Editing a nanobody against a bacterial DinB-like domain-containing protein

Target sequence: MPRDVGLLHDQLHRAFTGPAWHGPSVRAVLAGVSATTAAAHPIAGGHSIWEIAKHIAAWKAFVRRRIEGEPIESVAADDDWPAVGEASDAAWTDALADLESAHEKLLATVAGLDAGRLAAPLASEPGTTETVYTTVLGIVQHDLYHAGQMAVLKRAAGSGDDR

Starting nanobody (VHH) sequence: EVQLVESGGGLVQTGGSLRLSCTASGSISSFFVMGWYRQVPGTQYELVAGIFKSGNIIYEDSVKGRFTISRDNAKNTLYLQMNSLKPEDTGMYYCAGYDRELLEASWGQGTQVTVSS

In silico complex, binder last:
């Protein structure tokens, strides 16, 4: 595998598992988050940690499918932001396991890329141009963007004594 | 530079079974992830199954429950047990391993699996 693919793989690993270059990785921010905290909406009109976790998992799966050749040109709103059903401890454990699985599948798919694919176009939203490279790097950015969001929500939801 | 060689492919009827082996020229225990990938001509590579150094195992949804990935570190061999085979499982199957320390992957040359109706 060429160095460019190995470097992208490393960045995917760092953003999710850690250590991230700055701030918490996705896994680090989710550590110790209870189902109750995950389900809370401490910011009116905003997403919960749980919704964001499902959103991250969905986009890792979506990107992997595009890389593997599925002609997916747009993402429906319900696929973009999957609903949180039952807000139980078991459901939260399952959501975290699904997120881990989606991440690991994407890592393995990227490990299987050859460098000739990096500049290859991928399906993307109308009016955008994406390659395998920009899409994989985009998921790295997406993880850290949402890890920052979740860090704020975790603090807001779990800090009743900070009021 | 670890070399990987796949074996065990062949022609089989729908519902049949095959076991793929991937033998490495050196230790496989250092790979961060090893996996099986498949390709039908004119398509992209598809991850079939992966096993991480941690022992975590992943499967592509269409093969889950039918395929089993395993490894034997003492024999430097990765396996794929393929049961209840379907025509859509037809393709060239490749073994690969990724070393995160070296930022490098090793690929085999592939073994053909053909599932007839």
């Amino acid at each position: 595998m060429p160095r460019d693919v190995g470097l992208l793989h490393d960045q995917l690993h760092r953003a999710f598992t850690g250590p991230a270059w700055h701030g918490p990785s996705v896994r680090a921010v989710l550590a110790g988050v209870s189902a109750t905290t995950a389900a809370a909406h401490p910011i009116a009109g905003g997403h919960s940690i749980w919704e964001i976790a499902k959103h991250i998992a969905a986009w890792k799966a979506f990107v992997r499918r595009r890389i593997e050749g599925e002609p997916i040109e747009s993402v429906a709103a319900d696929d973009d932001w999957p609903a949180v059903g039952e807000a139980s401890d078991a459901a939260w454990t399952d959501a975290l396991a699904d997120l881990e699985s989606a991440h690991e599948k994407l890592l393995a798919t990227v490990a299987g890329l050859d460098a000739g694919r990096l500049a290859a176009p991928l399906a993307s939203e109308p009016g955008t141009t994406e390659t395998v490279y920009t899409t994989v790097l985009g998921i790295v950015q997406h993880d850290l963007y949402h890890a920052g969001q979740m860090a704020v929500l975790k603090r807001a939801a779990g800090s009743g004594d900070d009021r | 530079e670890v070399q990987l060689v796949e074996s065990g492919g062949g022609l089989v009827q729908t519902g049949g079974s095959l076991r793929l082996s991937c033998t490495a020229s050196g230790s496989i225990s250092s790979f961060f992830v090893m996996g099986w990938y498949r390709q039908v001509p004119g398509t992209q590579y598809e991850l079939v199954a992966g096993i991480f150094k941690s022992g975590n195992i992943i499967y592509e949804d269409s093969v889950k429950g039918r395929f089993t990935i395993s490894r034997d570190n003492a024999k430097n061999t990765l396996y794929l047990q393929m049961n209840s085979l379907k025509p859509e499982d037809t393709g060239m199957y490749y073994c690969a391993g990724y070393d995160r320390e070296l930022l490098e992957a090793s690929w085999g040359q592939g073994t053909q699996v053909t599932v007839s109706s």

The site lay mostly on two helical stretches of the DinB-like target. One ran from Val5 to Arg14 and included Gly6, His9, Asp10 and His13. The other led from the charged Glu104 and Lys105 to Leu107 and the small residues Ala108, Ala111 and Gly112.

All structures and binding outcomes here were computed predictions, and none was measured in a laboratory. Residues are numbered sequentially along each chain, without an antibody numbering scheme. Each mutant was made from the baseline, the best design so far. The first baseline was the starting nanobody, which could not be placed reliably on the target.

Mutant 1. The nanobody received phenylalanine in place of both Tyr98 and Leu103, and leucine in place of Ala105, all in CDR3. The mutant was predicted to be the weaker binder. The loop became more hydrophobic, but neither version docked convincingly, so no contact explained the decline. The edits were dropped.

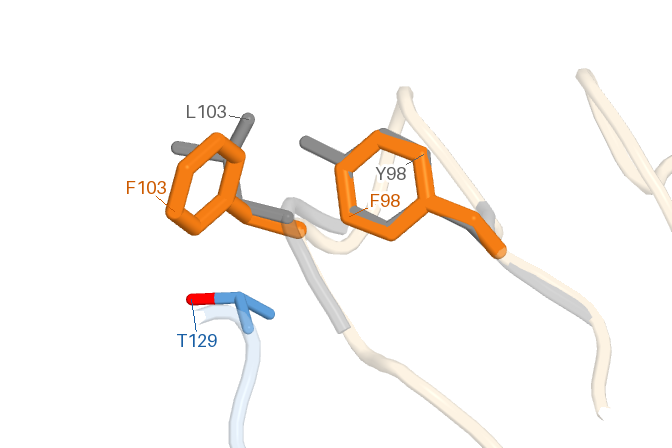
Phenylalanine in place of binder Tyr98 and Leu103, with target Thr129 and the old binder overlaid on the new pose (old side chains gray, new ones orange, target residues blue). Throughout, dashed lines are the polar contacts of just the one model drawn; the discussion ignores those that don't recur across predictions.

Mutant 2. With tyrosine in place of Phe32 in CDR1, and leucine in place of Arg100 and glutamate in place of Leu103 in CDR3, the modelled binder looked worse than the baseline. CDR3 lost a positive charge and gained a negative one, but its position on the target remained uncertain. The baseline stood.

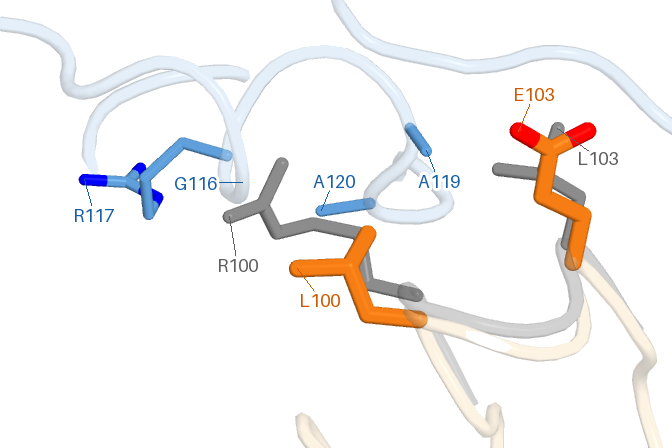
Glutamate in place of binder Leu103 and leucine in place of Arg100, overlaid in the new pose with target Gly116, Arg117, Ala119 and Ala120.

Mutant 3. Threonine in place of Tyr98, with methionine in place of both Glu104 and Ala105 in the binder's CDR3, reduced predicted affinity. Trading a ring, a charge and a methyl group for these side chains yielded no dependable complex to interpret. None was kept.

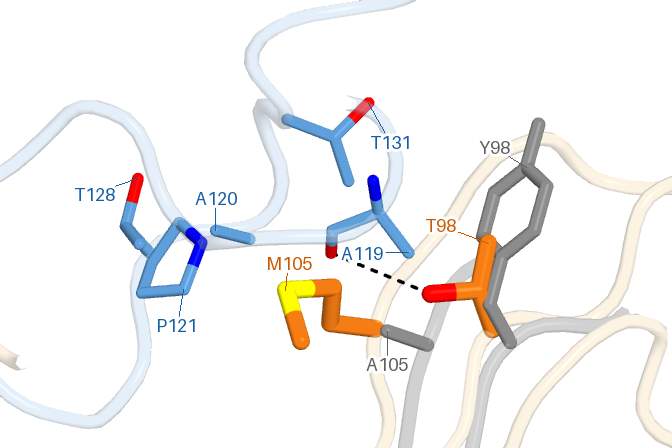
Threonine in place of binder Tyr98 and methionine in place of Ala105, overlaid in the new pose with target Ala119, Ala120, Pro121, Thr128 and Thr131.

Mutant 4. The edit evaluated was isoleucine in place of Leu102 in CDR3, and the result was a looser predicted binder than the baseline. The side chain's branch moved closer to the backbone, but without a reliable placement the cause stayed unknown. Leucine remained.

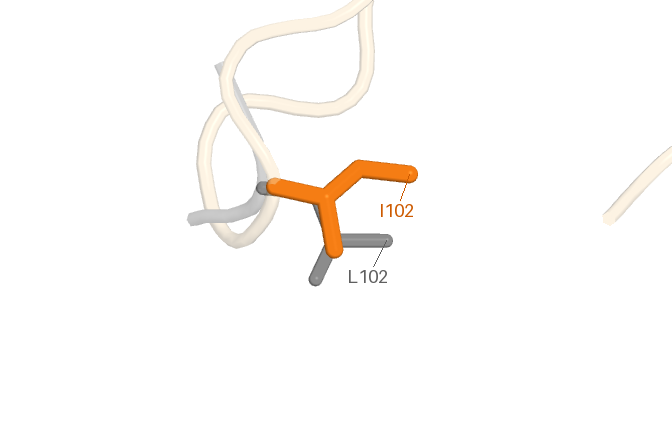
Isoleucine in place of binder Leu102, overlaid in the new pose, with no target residue near enough to draw.

Mutant 5. For valine in place of Ile58 in CDR2, computed affinity showed a large improvement over the baseline. The nanobody now took a defined position, with its Val58 against target Glu104 and Lys105. Valine is one carbon smaller and may have fitted the aliphatic stems of these charged residues, although that contact alone did not explain so large a gain. This mutant became the baseline.

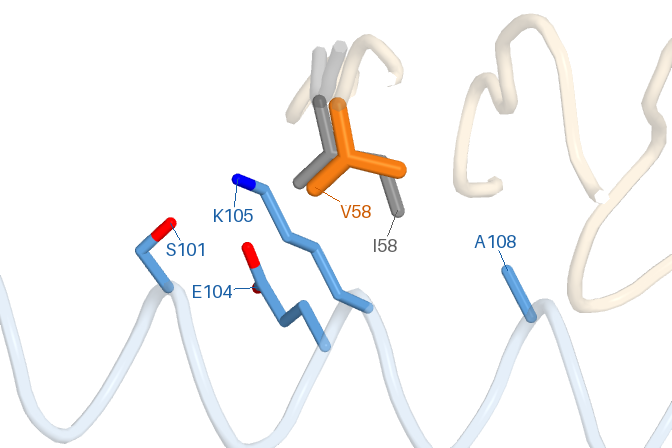
Valine in place of binder Ile58, with target Ser101, Glu104, Lys105 and Ala108.

Mutant 6. Glutamate in place of Leu103 in CDR3 rendered the nanobody far less potent in predicted binding. The leucine had rested against target Gly6, Leu7 and Asp10, whereas the mutant no longer docked reliably. A carboxylate here probably sacrificed nonpolar packing and repelled the target's Asp10. The edit was discarded.

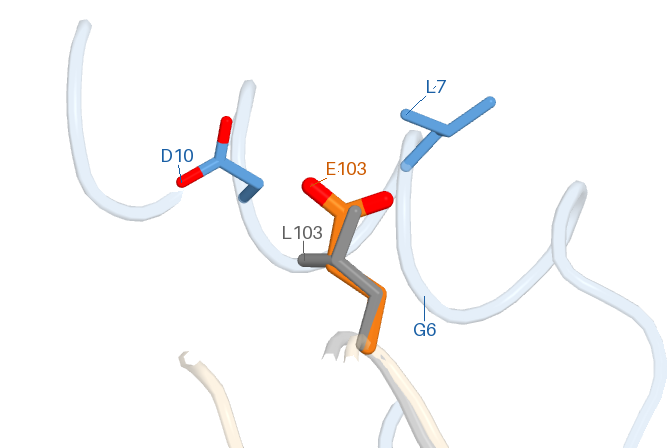
Glutamate in place of binder Leu103, overlaid on the earlier pose with target Gly6, Leu7 and Asp10.

Mutant 7. The baseline was given tyrosine in place of Phe32, isoleucine in place of Leu102 and leucine in place of Ala105. The mutant was predicted to be much the weaker binder. Binder Phe32 had lain against target His9, His13 and Leu107, and binder Ala105 against target Met1, while binder Leu102 had no consistent partner. The mutant's placement was uncertain, and this comparison could not single out a cause. The baseline was retained.

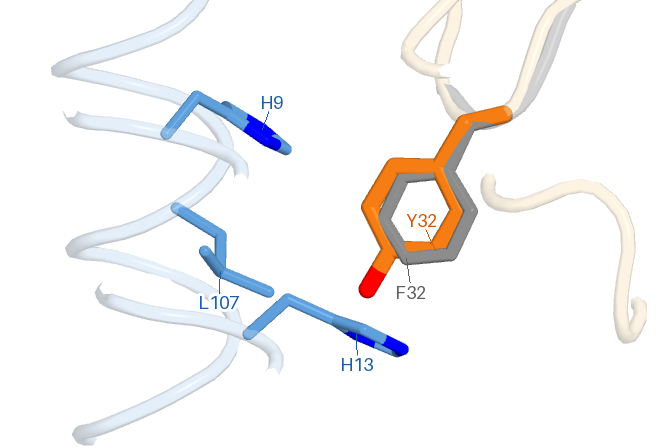
Tyrosine in place of binder Phe32, overlaid on the earlier pose with target His9, His13 and Leu107.

Mutant 8. With only leucine in place of Ala105, the modelled binder looked far worse than the baseline. The alanine's contact with target Met1 gave way to an ill-defined complex, perhaps because this baseline left little room for a larger side chain. The edit was rejected, and it could have been enough to account for mutant 7.

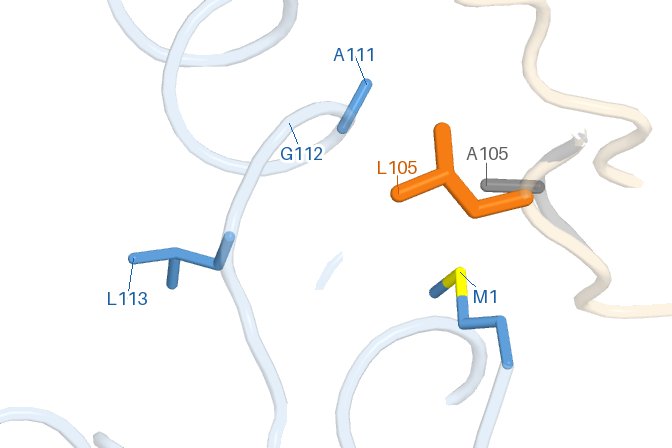
Leucine in place of binder Ala105, overlaid on the earlier pose with target Met1, Ala111, Gly112 and Leu113.

Mutant 9. Tyrosine in place of Phe32, phenylalanine in place of Tyr98 and isoleucine in place of Leu102 together enhanced the binder's predicted affinity. Tyr32 preserved the packing against target His9, His13 and Leu107 and added a hydrogen bond to His13. Binder Phe98 stayed against target Gly6, His9 and Ala111, but lost the Met1 contact and, lacking a hydroxyl, the bond to the Gly6 backbone. The backbone of binder Ile102 gained a hydrogen bond to target Arg3, while binder Leu103 lost touch with target Leu7. The new bonds may have outweighed the losses, but no edit could be credited alone. All three entered the baseline.

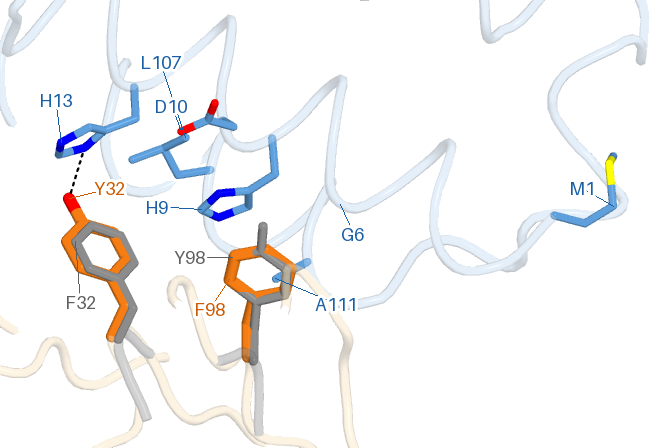
Phenylalanine in place of binder Tyr98 and tyrosine in place of Phe32, with target Gly6, His9, His13, Leu107 and Ala111.

Mutant 10. The edit evaluated was tyrosine in place of Phe52 in CDR2, and the result was a far looser predicted binder. Phenylalanine had packed against target Glu104 and Leu107. Tyrosine still met Glu104 and hydrogen-bonded to the target backbone at Glu104 and Ala108, but left Leu107. Binder Ile102 also lost its bond to target Arg3, and binder Leu103 its contact with target Asp10. Satisfying the hydroxyl may have shifted the whole interface. Phenylalanine was kept.

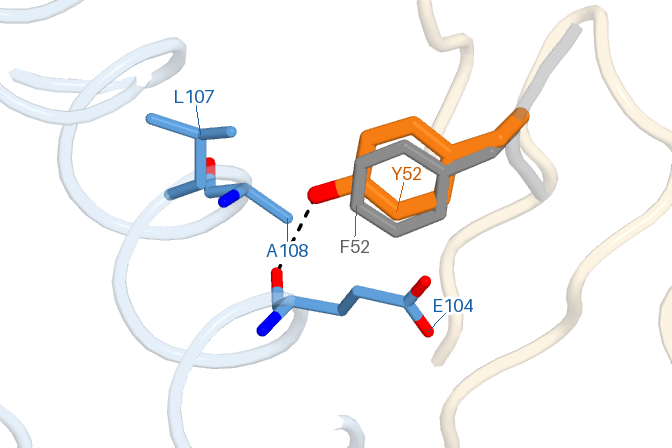
Tyrosine in place of binder Phe52, with target Glu104, Leu107 and Ala108.

Mutant 11. For tyrosine in place of both Phe52 and Phe98, with threonine in place of Asn56 in CDR2, computed affinity showed a steep decline from the baseline. Binder Asn56 had touched and hydrogen-bonded to target Glu104, which binder Phe52 also contacted. No trustworthy complex remained. Mutant 10 made Tyr52 a plausible cause, without clearing the other edits. All were dropped.

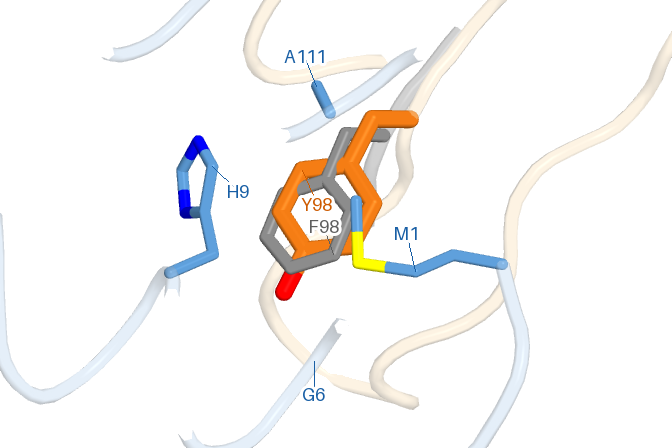
Tyrosine in place of binder Phe98, with target Met1, Gly6, His9 and Ala111.

Mutant 12. Isoleucine in place of Phe52, glutamate in place of Tyr59 in CDR2 and threonine in place of Arg100 rendered the nanobody far less potent in predicted binding. Its Tyr59 backbone had bonded to target Lys105. Its Arg100 had formed a salt bridge with target Asp10 and leaned on His13, though near the target's like-charged Arg14. Removing that bridge along with the Phe52 ring may explain why the mutant found no settled position. The baseline was unchanged.

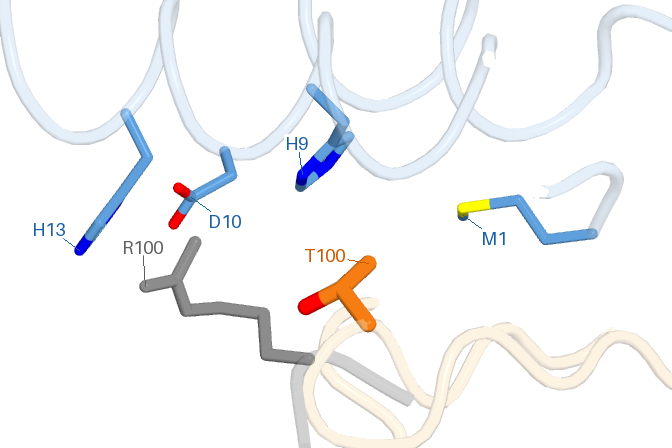
Threonine in place of binder Arg100, with target Met1, His9, Asp10 and His13.

Mutant 13. The baseline received isoleucine in place of Val58, phenylalanine in place of Tyr59 and threonine in place of Arg100. The mutant was predicted to be the weaker binder. Both CDR2 positions kept their contacts, so isoleucine at 58 did not always prevent docking. Binder Thr100 touched target His9, giving up His13 and the salt bridge to Asp10. Binder Phe52 lost target Leu107, and binder Phe98 lost target Gly6 and His9, while Phe98 and Ala105 of the binder gained target Met1. The missing bridge was a likely but unisolated cause. The edits were set aside.

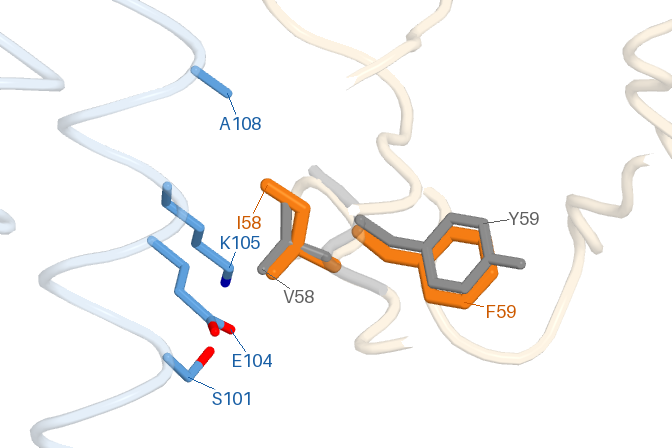
Isoleucine in place of binder Val58 and phenylalanine in place of Tyr59, with target Ser101, Glu104, Lys105 and Ala108.

Mutant 14. With leucine in place of Phe98 and tyrosine in place of both Leu103 and Ala105, the modelled binder looked far worse than the baseline. Its Phe98 had covered target Gly6, His9 and Ala111, its Leu103 had met target Gly6 and Asp10, and its Ala105 had only grazed target Ala111. The mutant could not be placed with confidence, possibly because the redistributed bulk fitted the helices poorly. Nothing was carried forward.

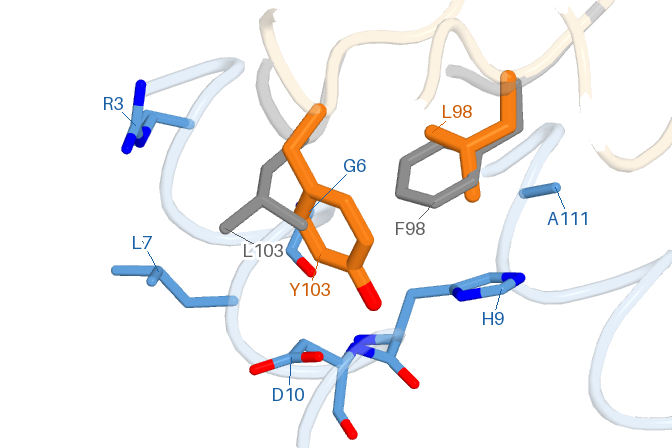
Tyrosine in place of binder Leu103 and leucine in place of Phe98, overlaid on the earlier pose with target Gly6, His9, Asp10 and Ala111.

Mutant 15. Isoleucine in place of binder Leu103 greatly reduced predicted affinity. Leucine had packed against target Gly6 and Asp10, but its isomer gave no reliable complex. Since both are nonpolar and equal in size, shape apparently mattered here. Leucine stayed.

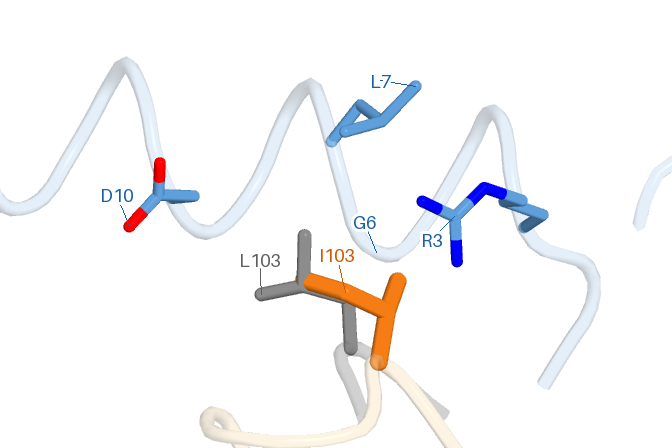
Isoleucine in place of binder Leu103, with target Arg3, Gly6, Leu7 and Asp10.

Mutant 16. The edits evaluated were leucine in place of Val33 in CDR1, tyrosine in place of Phe98 and leucine in place of Ala105, and the result was a tighter predicted binder. Where valine and alanine had merely brushed the surface, Leu33 packed against target Ala108, and Leu105 against target Val5 and Ala111. Binder Tyr98 regained its bond to the target's Gly6 backbone and kept Gly6 and His9 packing, but left Ala111. Binder Tyr45 gained target Asp114, while binder Gln44 and Leu47 lost target Glu68, and binder Ile102 lost target Arg3. Fuller nonpolar packing probably helped. Given mutant 8, however, the fit of Leu105 seemed to depend on the residues around it. All three edits joined the baseline.

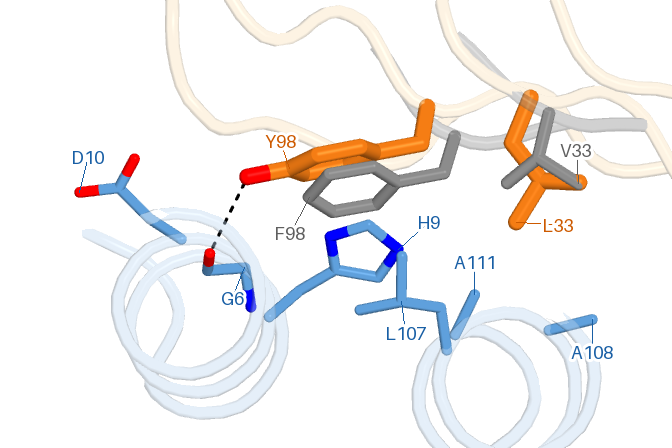
Tyrosine in place of binder Phe98 and leucine in place of Val33, with target Gly6, His9, Ala108 and Ala111.

Mutant 17. The baseline was given phenylalanine in place of both Tyr32 and Leu33, and tyrosine in place of Val58. The mutant was predicted to be much the weaker binder. It lacked the hydroxyl at 32 that could bond to target His13, and had no well-defined placement. Rings may also have crowded the places where binder Leu33 met target Ala108 and binder Val58 met target Glu104 and Lys105, but these effects could not be separated. The edits were discarded.

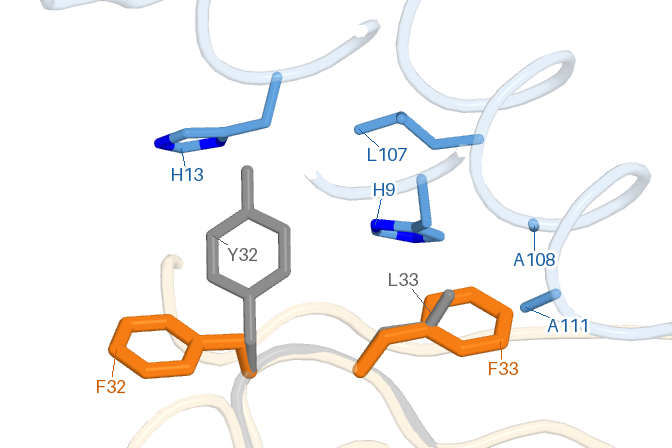
Phenylalanine in place of binder Tyr32 and Leu33, overlaid on the earlier pose with target His9, His13, Leu107, Ala108 and Ala111.

The best design overall was mutant 16, which differed from the start by Tyr32, Leu33, Val58, Ile102 and Leu105. It was predicted to bind far better than the starting nanobody, with moderate confidence in its interface.

Final sequence: EVQLVESGGGLVQTGGSLRLSCTASGSISSFYLMGWYRQVPGTQYELVAGIFKSGNIVYEDSVKGRFTISRDNAKNTLYLQMNSLKPEDTGMYYCAGYDREILELSWGQGTQVTVSS

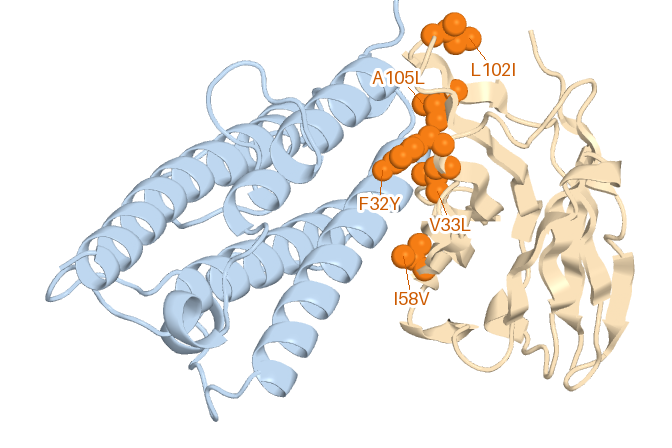
The final complex, with the target pale blue, the binder pale orange and side chains that differ from the start as orange spheres.

Along the target's Val5 to Arg14 stretch, the predictions favored a binder with an aromatic ring at 32 and 98, tyrosine in the best design, hydrogen-bonding to target His13 and the Gly6 backbone. They also favored arginine at 100 to pair with target Asp10, and leucine at 103 to pack against it. Along the other helix, they favored phenylalanine at 52 against target Leu107 and a compact valine at 58. Leucines at 33 and 105 covered small nonpolar target residues when introduced together with Tyr98.

Binder Asn56 and the Tyr59 backbone added hydrogen bonds to target Glu104 and Lys105. The unedited framework also took part: its Tyr37, Leu47 and Trp107 covered the target's Ala108 to Gly112 patch, its Asp61 paired with target Lys105, and its Gln44 bonded to target Arg117.

In the binder, the predictions disfavored glutamate or isoleucine at 103, tyrosine at 52, and leucine at 105 without accompanying edits. With less certainty about the cause, they also disfavored combinations that removed Arg100 or put rings at 33 and 58.